# A nanobody on a sulfur carrier protein: a walk through the edits

The target was the sulfur carrier subunit of molybdopterin synthase from a Rhodospirillaceae bacterium, a small protein that delivers sulfur for building the molybdenum cofactor. The binder was a nanobody of 124 residues, numbered here straight along the chain rather than by an antibody scheme.

Target sequence: MIKPKVRVVLANSLSRQYTGGKTDFEIEATRVRDILKALQGMFPGIREHLEEETAVSIDGMIYDDAYLQEVTASAEVFFIPKLDAG

Starting nanobody: QVQLVESGGGLVQAGGSLTLSCVASGRTSSIILMGWFRQAPGKEREFVAAISLISGRANYADSVKGRFTISRDDAKNTVYLQMNSLKPEETAVYYCAAISLDGDRVSRGFYHYWGQGTQVTVSS

Co-folded model of the target and the binder:
């Protein structure tokens, strides 16, 4: 059984810092935590930054506690720096 | 810097239709998502619909699904919200909003850029 693929987009500041400029990813996931795990595997250090410093948009809705939010096939998930980081 | 300007609001009878427009201007090339929110008197702002400027995929709040349609005209940097079968409880100020890859940090629950809002009043 194959997990659905979701589209993940990182803000330009995140992509410059962690991914060498790549902003768009296709990731197999059923929850946001799966996305975080996959990105951490590709780019060490990114998961803690995403968890602490970004807001998450899933299909246009912004979530404060996105970690366990479910994602569906072809969902679009955006990670964007948030104002209150700390 | 991105500016969003809404139009098309007004007074309509229950069961009627309206089309809202939102024109984006300024540094629009990095906009990846545009959407509509609404705020009724005494209530919190709520999500209505959004459209991806990357894929064209649209998403809707459950309360408007099947009655509202969001669409875009890429040549005009404009997003439309077609609202059909309007109900009195949908009286609200409707806001256009956008997310940019180059936008500054967001507050929780908010997009980067917001219009000033357009009033929709649905009379019974």
């Amino acid at each position: 059984m194959i997990k659905p693929k979701v589209r993940v987009v990182l803000a330009n500041s995140l992509s410059r810092q962690y991914t060498g400029g790549k902003t768009d990813f296709e990731i197999e996931a059923t929850r946001v935590r799966d996305i975080l795990k996959a990105l951490q595997g590709m780019f060490p250090g990114i998961r803690e930054h995403l968890e602490e410093e970004t807001a998450v948009s899933i299909d246009g809705m912004i979530y404060d506690d996105a970690y366990l939010q479910e994602v569906t096939a072809s969902a679009e998930v955006f990670f964007i720096p948030k104002l209150d980081a700390g | 810097q991105v500016q969003l300007v809404e139009s098309g609001g007004g007074l309509v009878q229950a069961g009627g239709s309206l089309t809202l427009s939102c024109v984006a201007s300024g540094r629009t090339s990095s906009i990846i998502l545009m959407g509509w929110f609404r705020q009724a008197p005494g209530k919190e702002r709520e999500f209505v619909a959004a459209i991806s400027l990357i894929s064209g995929r649209a998403n809707y709040a459950d309360s408007v699904k099947g009655r509202f349609t969001i669409s875009r005209d890429d040549a005009k940097n404009t997003v439309y919200l077609q609202m059909n079968s309007l109900k009195p409880e949908e009286t609200a100020v409707y806001y256009c909003a956008a997310i940019s890859l180059d936008g500054d940090r967001v507050s929780r629950g908010f997009y980067h850029y917001w219009g000033q809002g357009t009033q929709v009043t649905v009379s019974s």

Everything here was computed: a prediction model supplied the structures, and its scoring of the interface supplied every verdict on binding. Nothing was measured.

The site on the target was mixed. Its greasy part included Val9, Ile62, Phe78 and Ile80, with Pro81, Lys82 and Leu83 along one side. Around it lay charged and polar residues: Arg7, Asn12, Asp59, Asp64 and Glu76. In the starting model, the nanobody's CDR1 met Phe78, its CDR2 met Arg7, Asp59, Ser74 and Glu76, and its long CDR3 covered much of the rest.

Each trial was compared with the current lead, the best design up to that point. An edited design took over as lead only if it was predicted to bind more tightly.

## Trial 1: Ile54Leu + Phe110Gly

The first trial paired Ile54Leu in CDR2 with Phe110Gly in CDR3. The double edit was predicted to bind more tightly than the starting design, and it became the current lead.

Ile54 had packed against the target's Arg7. Leu54 kept that contact and added one with Phe78, a good match of greasy side chain to aromatic ring. Phe110 had only grazed Ile62, so little contact was given up when Gly replaced it. The added Phe78 contact may have helped, but the trial could not separate the two edits.

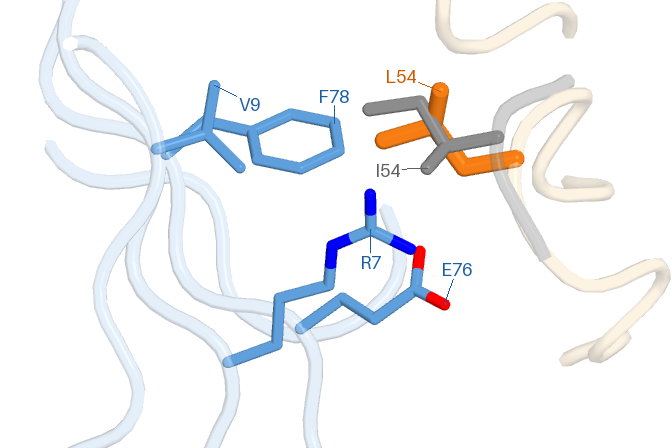
Ile54Leu, with the old side chain in gray, the new one in orange and the target's Arg7, Val9, Glu76 and Phe78 in blue. Throughout, dashed lines are the polar contacts of just the one model drawn; only those that persist from model to model count as bonds in the text.

## Trial 2: Leu54Glu + Tyr111Glu

This trial put acidic residues at two positions, Leu54Glu in CDR2 and Tyr111Glu in CDR3. The result was predicted to bind far more weakly, so the current lead stayed.

In the lead, Leu54 packed on Arg7 and Phe78, while the Tyr111 side chain hydrogen-bonded to the backbone of Gly60 and packed on Ile62. With both edits in place, the model no longer settled on a reliable placement of the nanobody, so there were no new contacts to read. Charged Glu is probably a poor stand-in for side chains resting on Phe78 and Ile62, though the share of each edit is unknown.

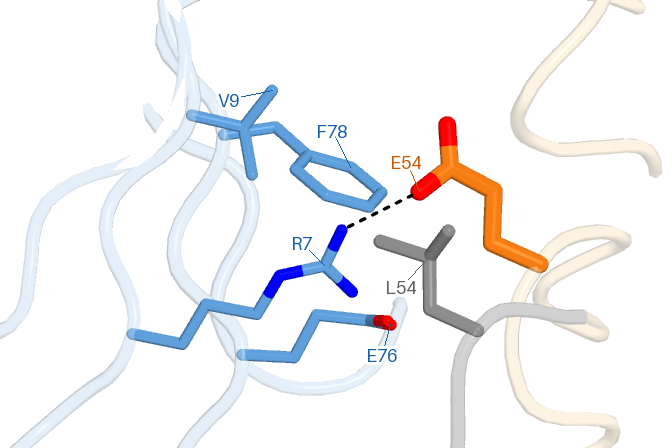
Leu54Glu, drawn with the target's Arg7, Val9, Glu76 and Phe78.

## Trial 3: Ser52Ala

Ser52Ala removed a single hydroxyl group from CDR2. It was predicted to bind more weakly than the current lead, which was kept.

Ser52 had hydrogen-bonded to the target's Glu76. Ala52 cannot do so through its side chain, and it made only slight contact there. Leu54 nearby also lost its packing on Phe78. The likeliest reason is the lost polar partner for Glu76.

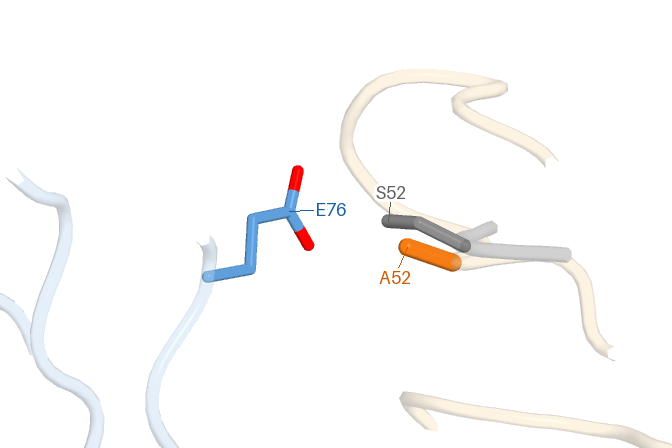
Ser52Ala, drawn beside the target's Glu76.

## Trial 4: Ser52Asp + Arg105Lys

Here Ser52Asp in CDR2 was joined by Arg105Lys in CDR3. Binding was predicted to be far weaker, and the current lead did not change.

Ser52 had its hydrogen bond to Glu76, and Arg105 packed along Pro81, Lys82 and Leu83. The edited design gave no trustworthy pose, so neither new side chain could be followed. Asp52 would bring a bulkier, negatively charged group towards an acidic residue, which probably suits that spot badly. Arg105Lys kept the positive charge, but this trial alone could not clear it of blame.

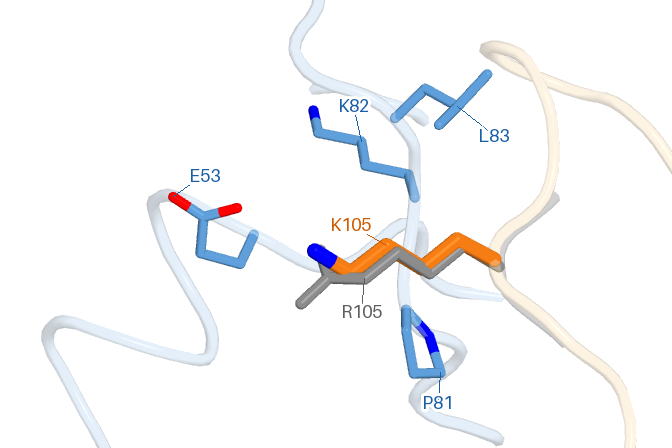
Arg105Lys, drawn with the target's Glu53, Pro81, Lys82 and Leu83.

## Trial 5: Val106Lys

Val106Lys placed a long, positively charged side chain in the middle of CDR3. It was predicted to bind more weakly, so the lead was retained.

Val106 had packed on Ile80 and Lys82, while its backbone hydrogen-bonded with the backbones of Pro81 and Leu83. Lys106 kept only faint contact with Lys82 and Leu83, and the backbone pairing was gone. A charged side chain probably fits poorly beside greasy Ile80.

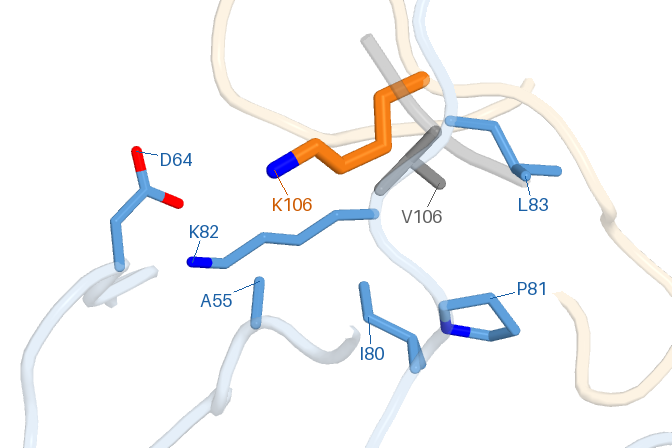
Val106Lys, drawn with the target's Ala55, Asp64, Ile80, Pro81, Lys82 and Leu83.

## Trial 6: Ala50Arg

Ala50Arg exchanged one of the smallest side chains for one of the largest, at the start of CDR2. The prediction was far weaker binding, and the current lead stood.

Ala50 had lightly touched the target's Asp59 and Gly60. Arg might have been expected to pair with Asp59, yet the model found no dependable pose. Size is the likely problem: a spot that holds Ala may have no room for Arg.

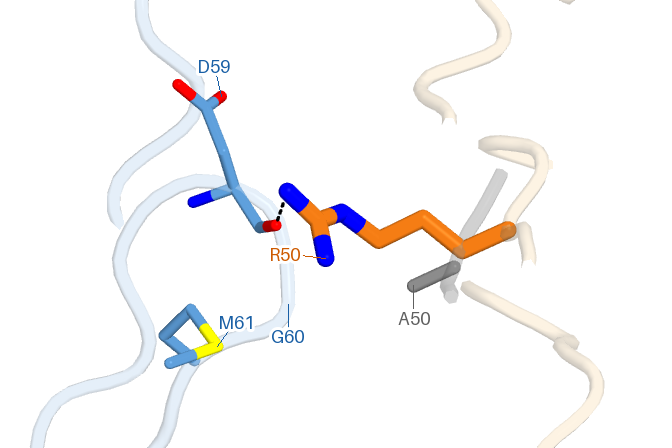
Ala50Arg, drawn with the target's Asp59, Gly60 and Met61.

## Trial 7: Val106Ile

Val106Ile returned to the middle of CDR3 and lengthened the greasy side chain by one carbon. It was predicted to bind more tightly, and the edited design became the current lead.

Ile106 kept everything Val106 had: packing on Ile80 and Lys82, and the backbone hydrogen bonds with Pro81 and Leu83. It also reached Ala55. The extra greasy contact probably explains the gain.

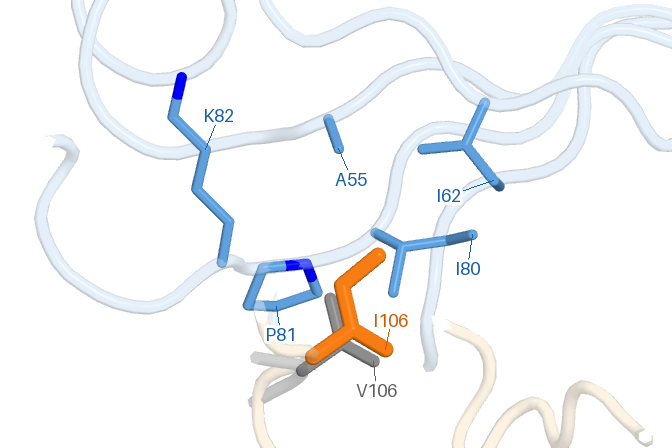
Val106Ile, drawn with the target's Ala55, Ile62, Ile80, Pro81 and Lys82.

## Trial 8: Ile32Val

Ile32Val trimmed one carbon from a greasy side chain in CDR1. This edit was also predicted to bind more tightly, and it was carried forward into the current lead.

Val32 still packed on Phe78, as Ile32 had. Elsewhere, Leu101 gained packing on Val9, but Leu33 lost its contact with Phe78, Arg57 its packing on Asp59, and Asn59 a hydrogen bond to the backbone of Asp59. That tally does not explain an improvement. What can be said is that the smaller side chain was enough to hold Phe78.

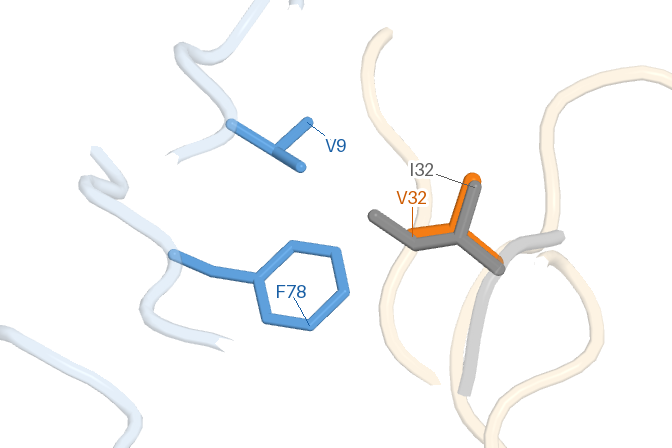
Ile32Val, drawn with the target's Val9 and Phe78.

## Trial 9: Asp104Phe + Ile106Phe

Two aromatic residues entered CDR3 together, Asp104Phe and Ile106Phe. They were predicted to bind far more weakly, and the current lead held.

Asp104 had barely met Pro81, whereas Ile106 was well packed on Ala55, Ile80 and Lys82. Both new Phe residues did no more than brush Leu83, and the backbone pairing of residue 106 was lost. Arg105 also came away from Pro81 and Lys82, and Arg108 lost its salt bridge with Asp64. Phe is greasy but large, so bulk is a plausible cause, though not one that can be pinned on either edit.

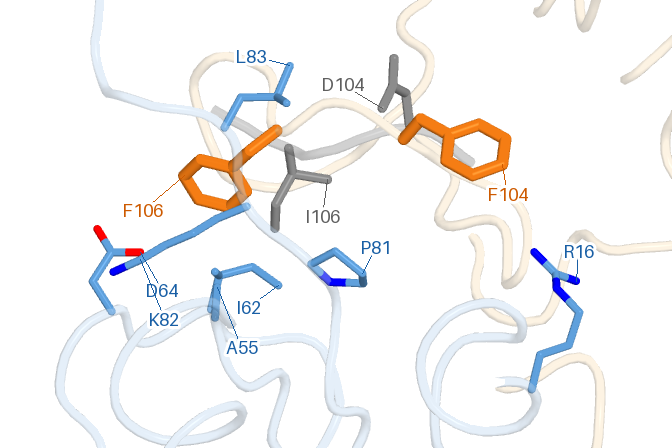
Asp104Phe and Ile106Phe, drawn with the target's Arg16, Ala55, Ile62, Asp64, Pro81, Lys82 and Leu83.

## Trial 10: Arg57Gln

Arg57Gln took a positive charge out of CDR2. Predicted binding was about the same, so the edit was not adopted.

Arg57 had formed a salt bridge with Asp59 and packed on Ser74. Gln57 made only light contact with Asp59, Ser74 and Glu76. The salt bridge therefore seems to have been worth little in the prediction, perhaps because polar Gln still suited these surroundings.

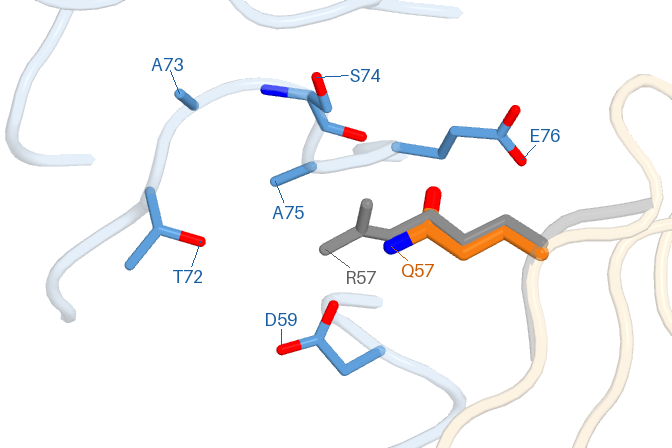
Arg57Gln, drawn with the target's Asp59, Thr72, Ala73, Ser74, Ala75 and Glu76.

## Trial 11: Ile106Asp

Ile106Asp put a short acidic side chain at the centre of CDR3. Binding was predicted to be far weaker, and the current lead remained.

Asp106 had no lasting contact with the target, so the packing on Ala55, Ile80 and Lys82 disappeared along with the backbone hydrogen bonds. Arg105 lost Leu83 as well. An attraction to Lys82 might have been hoped for, but it evidently did not make up for losing a greasy side chain.

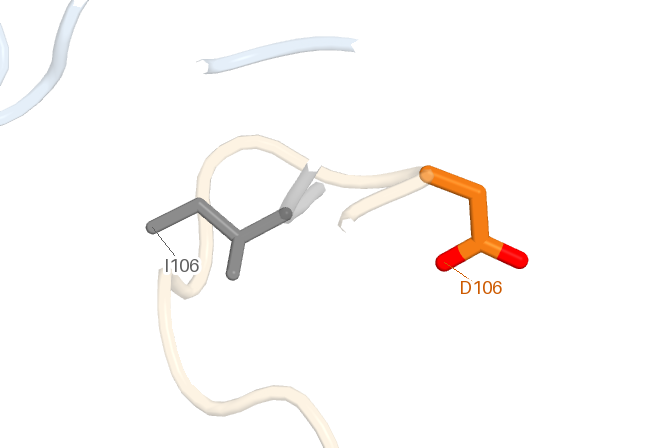
Ile106Asp, with the old binder laid onto the new pose and no target residue close enough to be drawn.

## Trial 12: Asp104Gly

Asp104Gly removed a whole side chain from CDR3. The design was predicted to bind more weakly than the current lead, which was kept.

Asp104 had only grazed Pro81, and Gly104 only grazed Leu83, so the direct contacts say little. Around them, Arg105 lost Pro81 and Lys82, and Phe47 lost Gly60. There were gains too: Ser30 hydrogen-bonded to Asn12, Ser107 packed on Leu83, and the His112 side chain hydrogen-bonded to the backbone of Pro81. The loosened Arg105 fits the weaker prediction, but the contacts do not settle the matter.

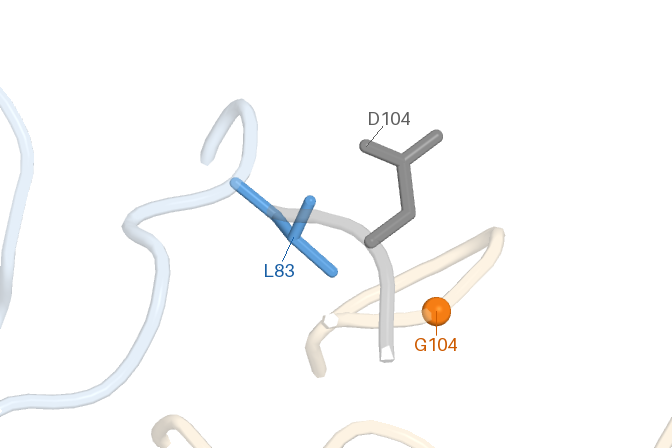
Asp104Gly, drawn with the target's Leu83.

## Trial 13: Leu54Ile + Asn59Gln

Leu54Ile and Asn59Gln were two conservative edits within CDR2. Together they were predicted to bind far more weakly, leaving the current lead in place.

The contacts hardly hinted at so large a drop. Ile54 still packed on Arg7 and Phe78, Gln59 still packed on Asp59, and the one listed loss was Phe47 against Gly60. Gln is longer than Asn and may have fitted less well, but the trial could not divide the effect between the edits.

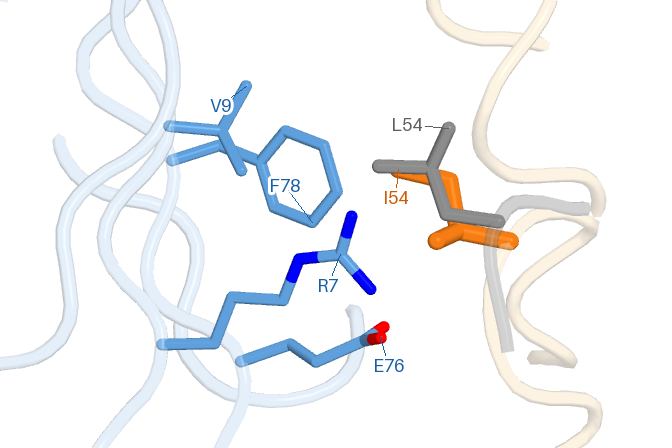
Leu54Ile, drawn with the target's Arg7, Val9, Glu76 and Phe78.

## Trial 14: Ser52Lys

Ser52Lys set a long, positively charged side chain opposite the acidic Glu76. It was predicted to bind far more weakly, and the current lead stayed.

The hydrogen bond from Ser52 to Glu76 was replaced by no dependable pose at all. Opposite charges should attract, so charge alone cannot account for this position. Size is the simpler inference, since Lys is much larger than Ser.

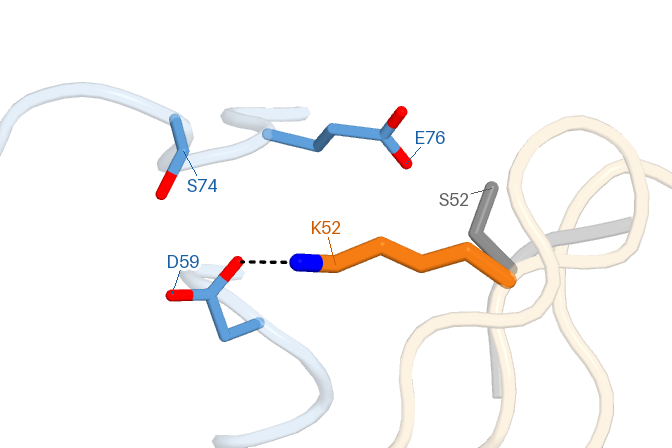
Ser52Lys, drawn with the target's Asp59, Ser74 and Glu76.

## Trial 15: Arg105Lys

Arg105Lys, seen earlier beside Ser52Asp, was now tested alone in CDR3. Predicted binding was about the same, and the current lead was left as it was.

Lys105 packed on Pro81, Lys82 and Leu83 just as Arg105 had. Both are long and positively charged, which probably explains why they were interchangeable. It also suggests that Ser52Asp did most of the harm in the earlier pair, although the lead had changed in between.

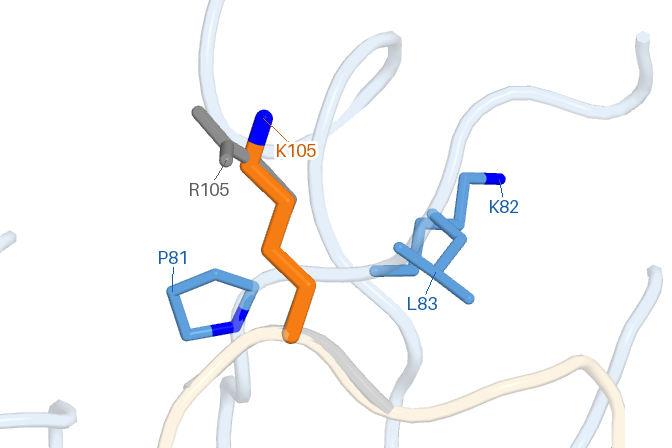
Arg105Lys, drawn with the target's Pro81, Lys82 and Leu83.

## Trial 16: Ile106Glu

Ile106Glu put an acidic side chain, longer than Asp, at the centre of CDR3. It was predicted to bind far more weakly, so the current lead was unchanged.

Glu106 packed on Leu83 but lost Ala55, Ile80, Lys82 and the backbone hydrogen bonds. Arg105 let go of Pro81, Lys82 and Leu83. As with Asp, a negative charge near Lys82 did not compensate for the missing greasy contact.

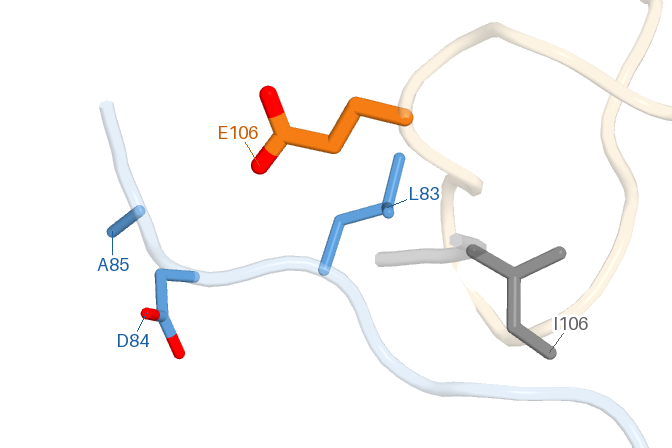
Ile106Glu, with the old binder laid onto the new pose and the target's Leu83, Asp84 and Ala85 drawn.

## The design that came through

The overall best was the lead from trial 8. It carried Ile32Val, Ile54Leu, Val106Ile and Phe110Gly, and was predicted to bind far more tightly than the starting nanobody.

Final nanobody: QVQLVESGGGLVQAGGSLTLSCVASGRTSSIVLMGWFRQAPGKEREFVAAISLLSGRANYADSVKGRFTISRDDAKNTVYLQMNSLKPEETAVYYCAAISLDGDRISRGGYHYWGQGTQVTVSS

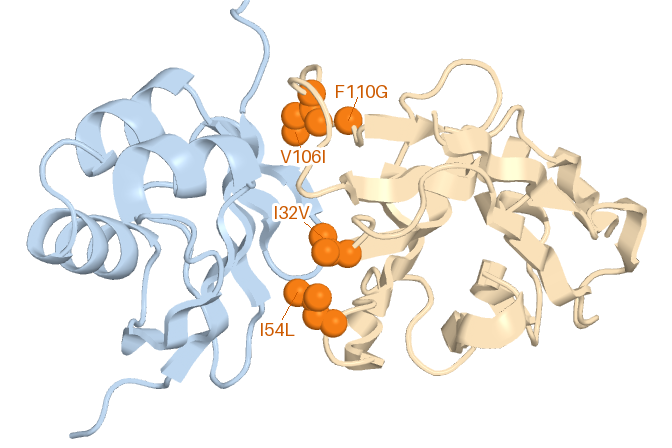
The whole final complex, with the target in pale blue, the binder in pale orange and the side chains that differ from the start as orange spheres.

## What this target wants from a binder

The clearest lesson came from position 106. The predictions favored a mid-sized, branched greasy side chain against Ala55, Ile80 and Lys82, with Ile ahead of Val. Lys, Asp and Glu all did worse there, and so did Phe, though only alongside a second edit.

Position 52 favored a small polar residue facing Glu76. Ser was better than Ala or Lys, and probably better than Asp. Position 50 favored staying small, since Arg was heavily penalised.

Against Phe78, Val served well at position 32. Leu at 54 belonged to the best design, but its edge over Ile was never tested alone. Tyr111, with its contacts to Gly60 and Ile62, looks worth keeping, on the evidence of one double edit.

Other positions were more forgiving. Position 105 accepted either Arg or Lys along Pro81, Lys82 and Leu83, and position 57 accepted Gln for Arg. Asp104 touched little, yet replacing it with Gly was predicted to cost binding.

For this site, then, the predictions favor well-fitted greasy side chains at the centre and a small polar one at Glu76. They warn against charge at position 106 and bulk at positions 50 and 52, even where a partner of opposite charge lies close by.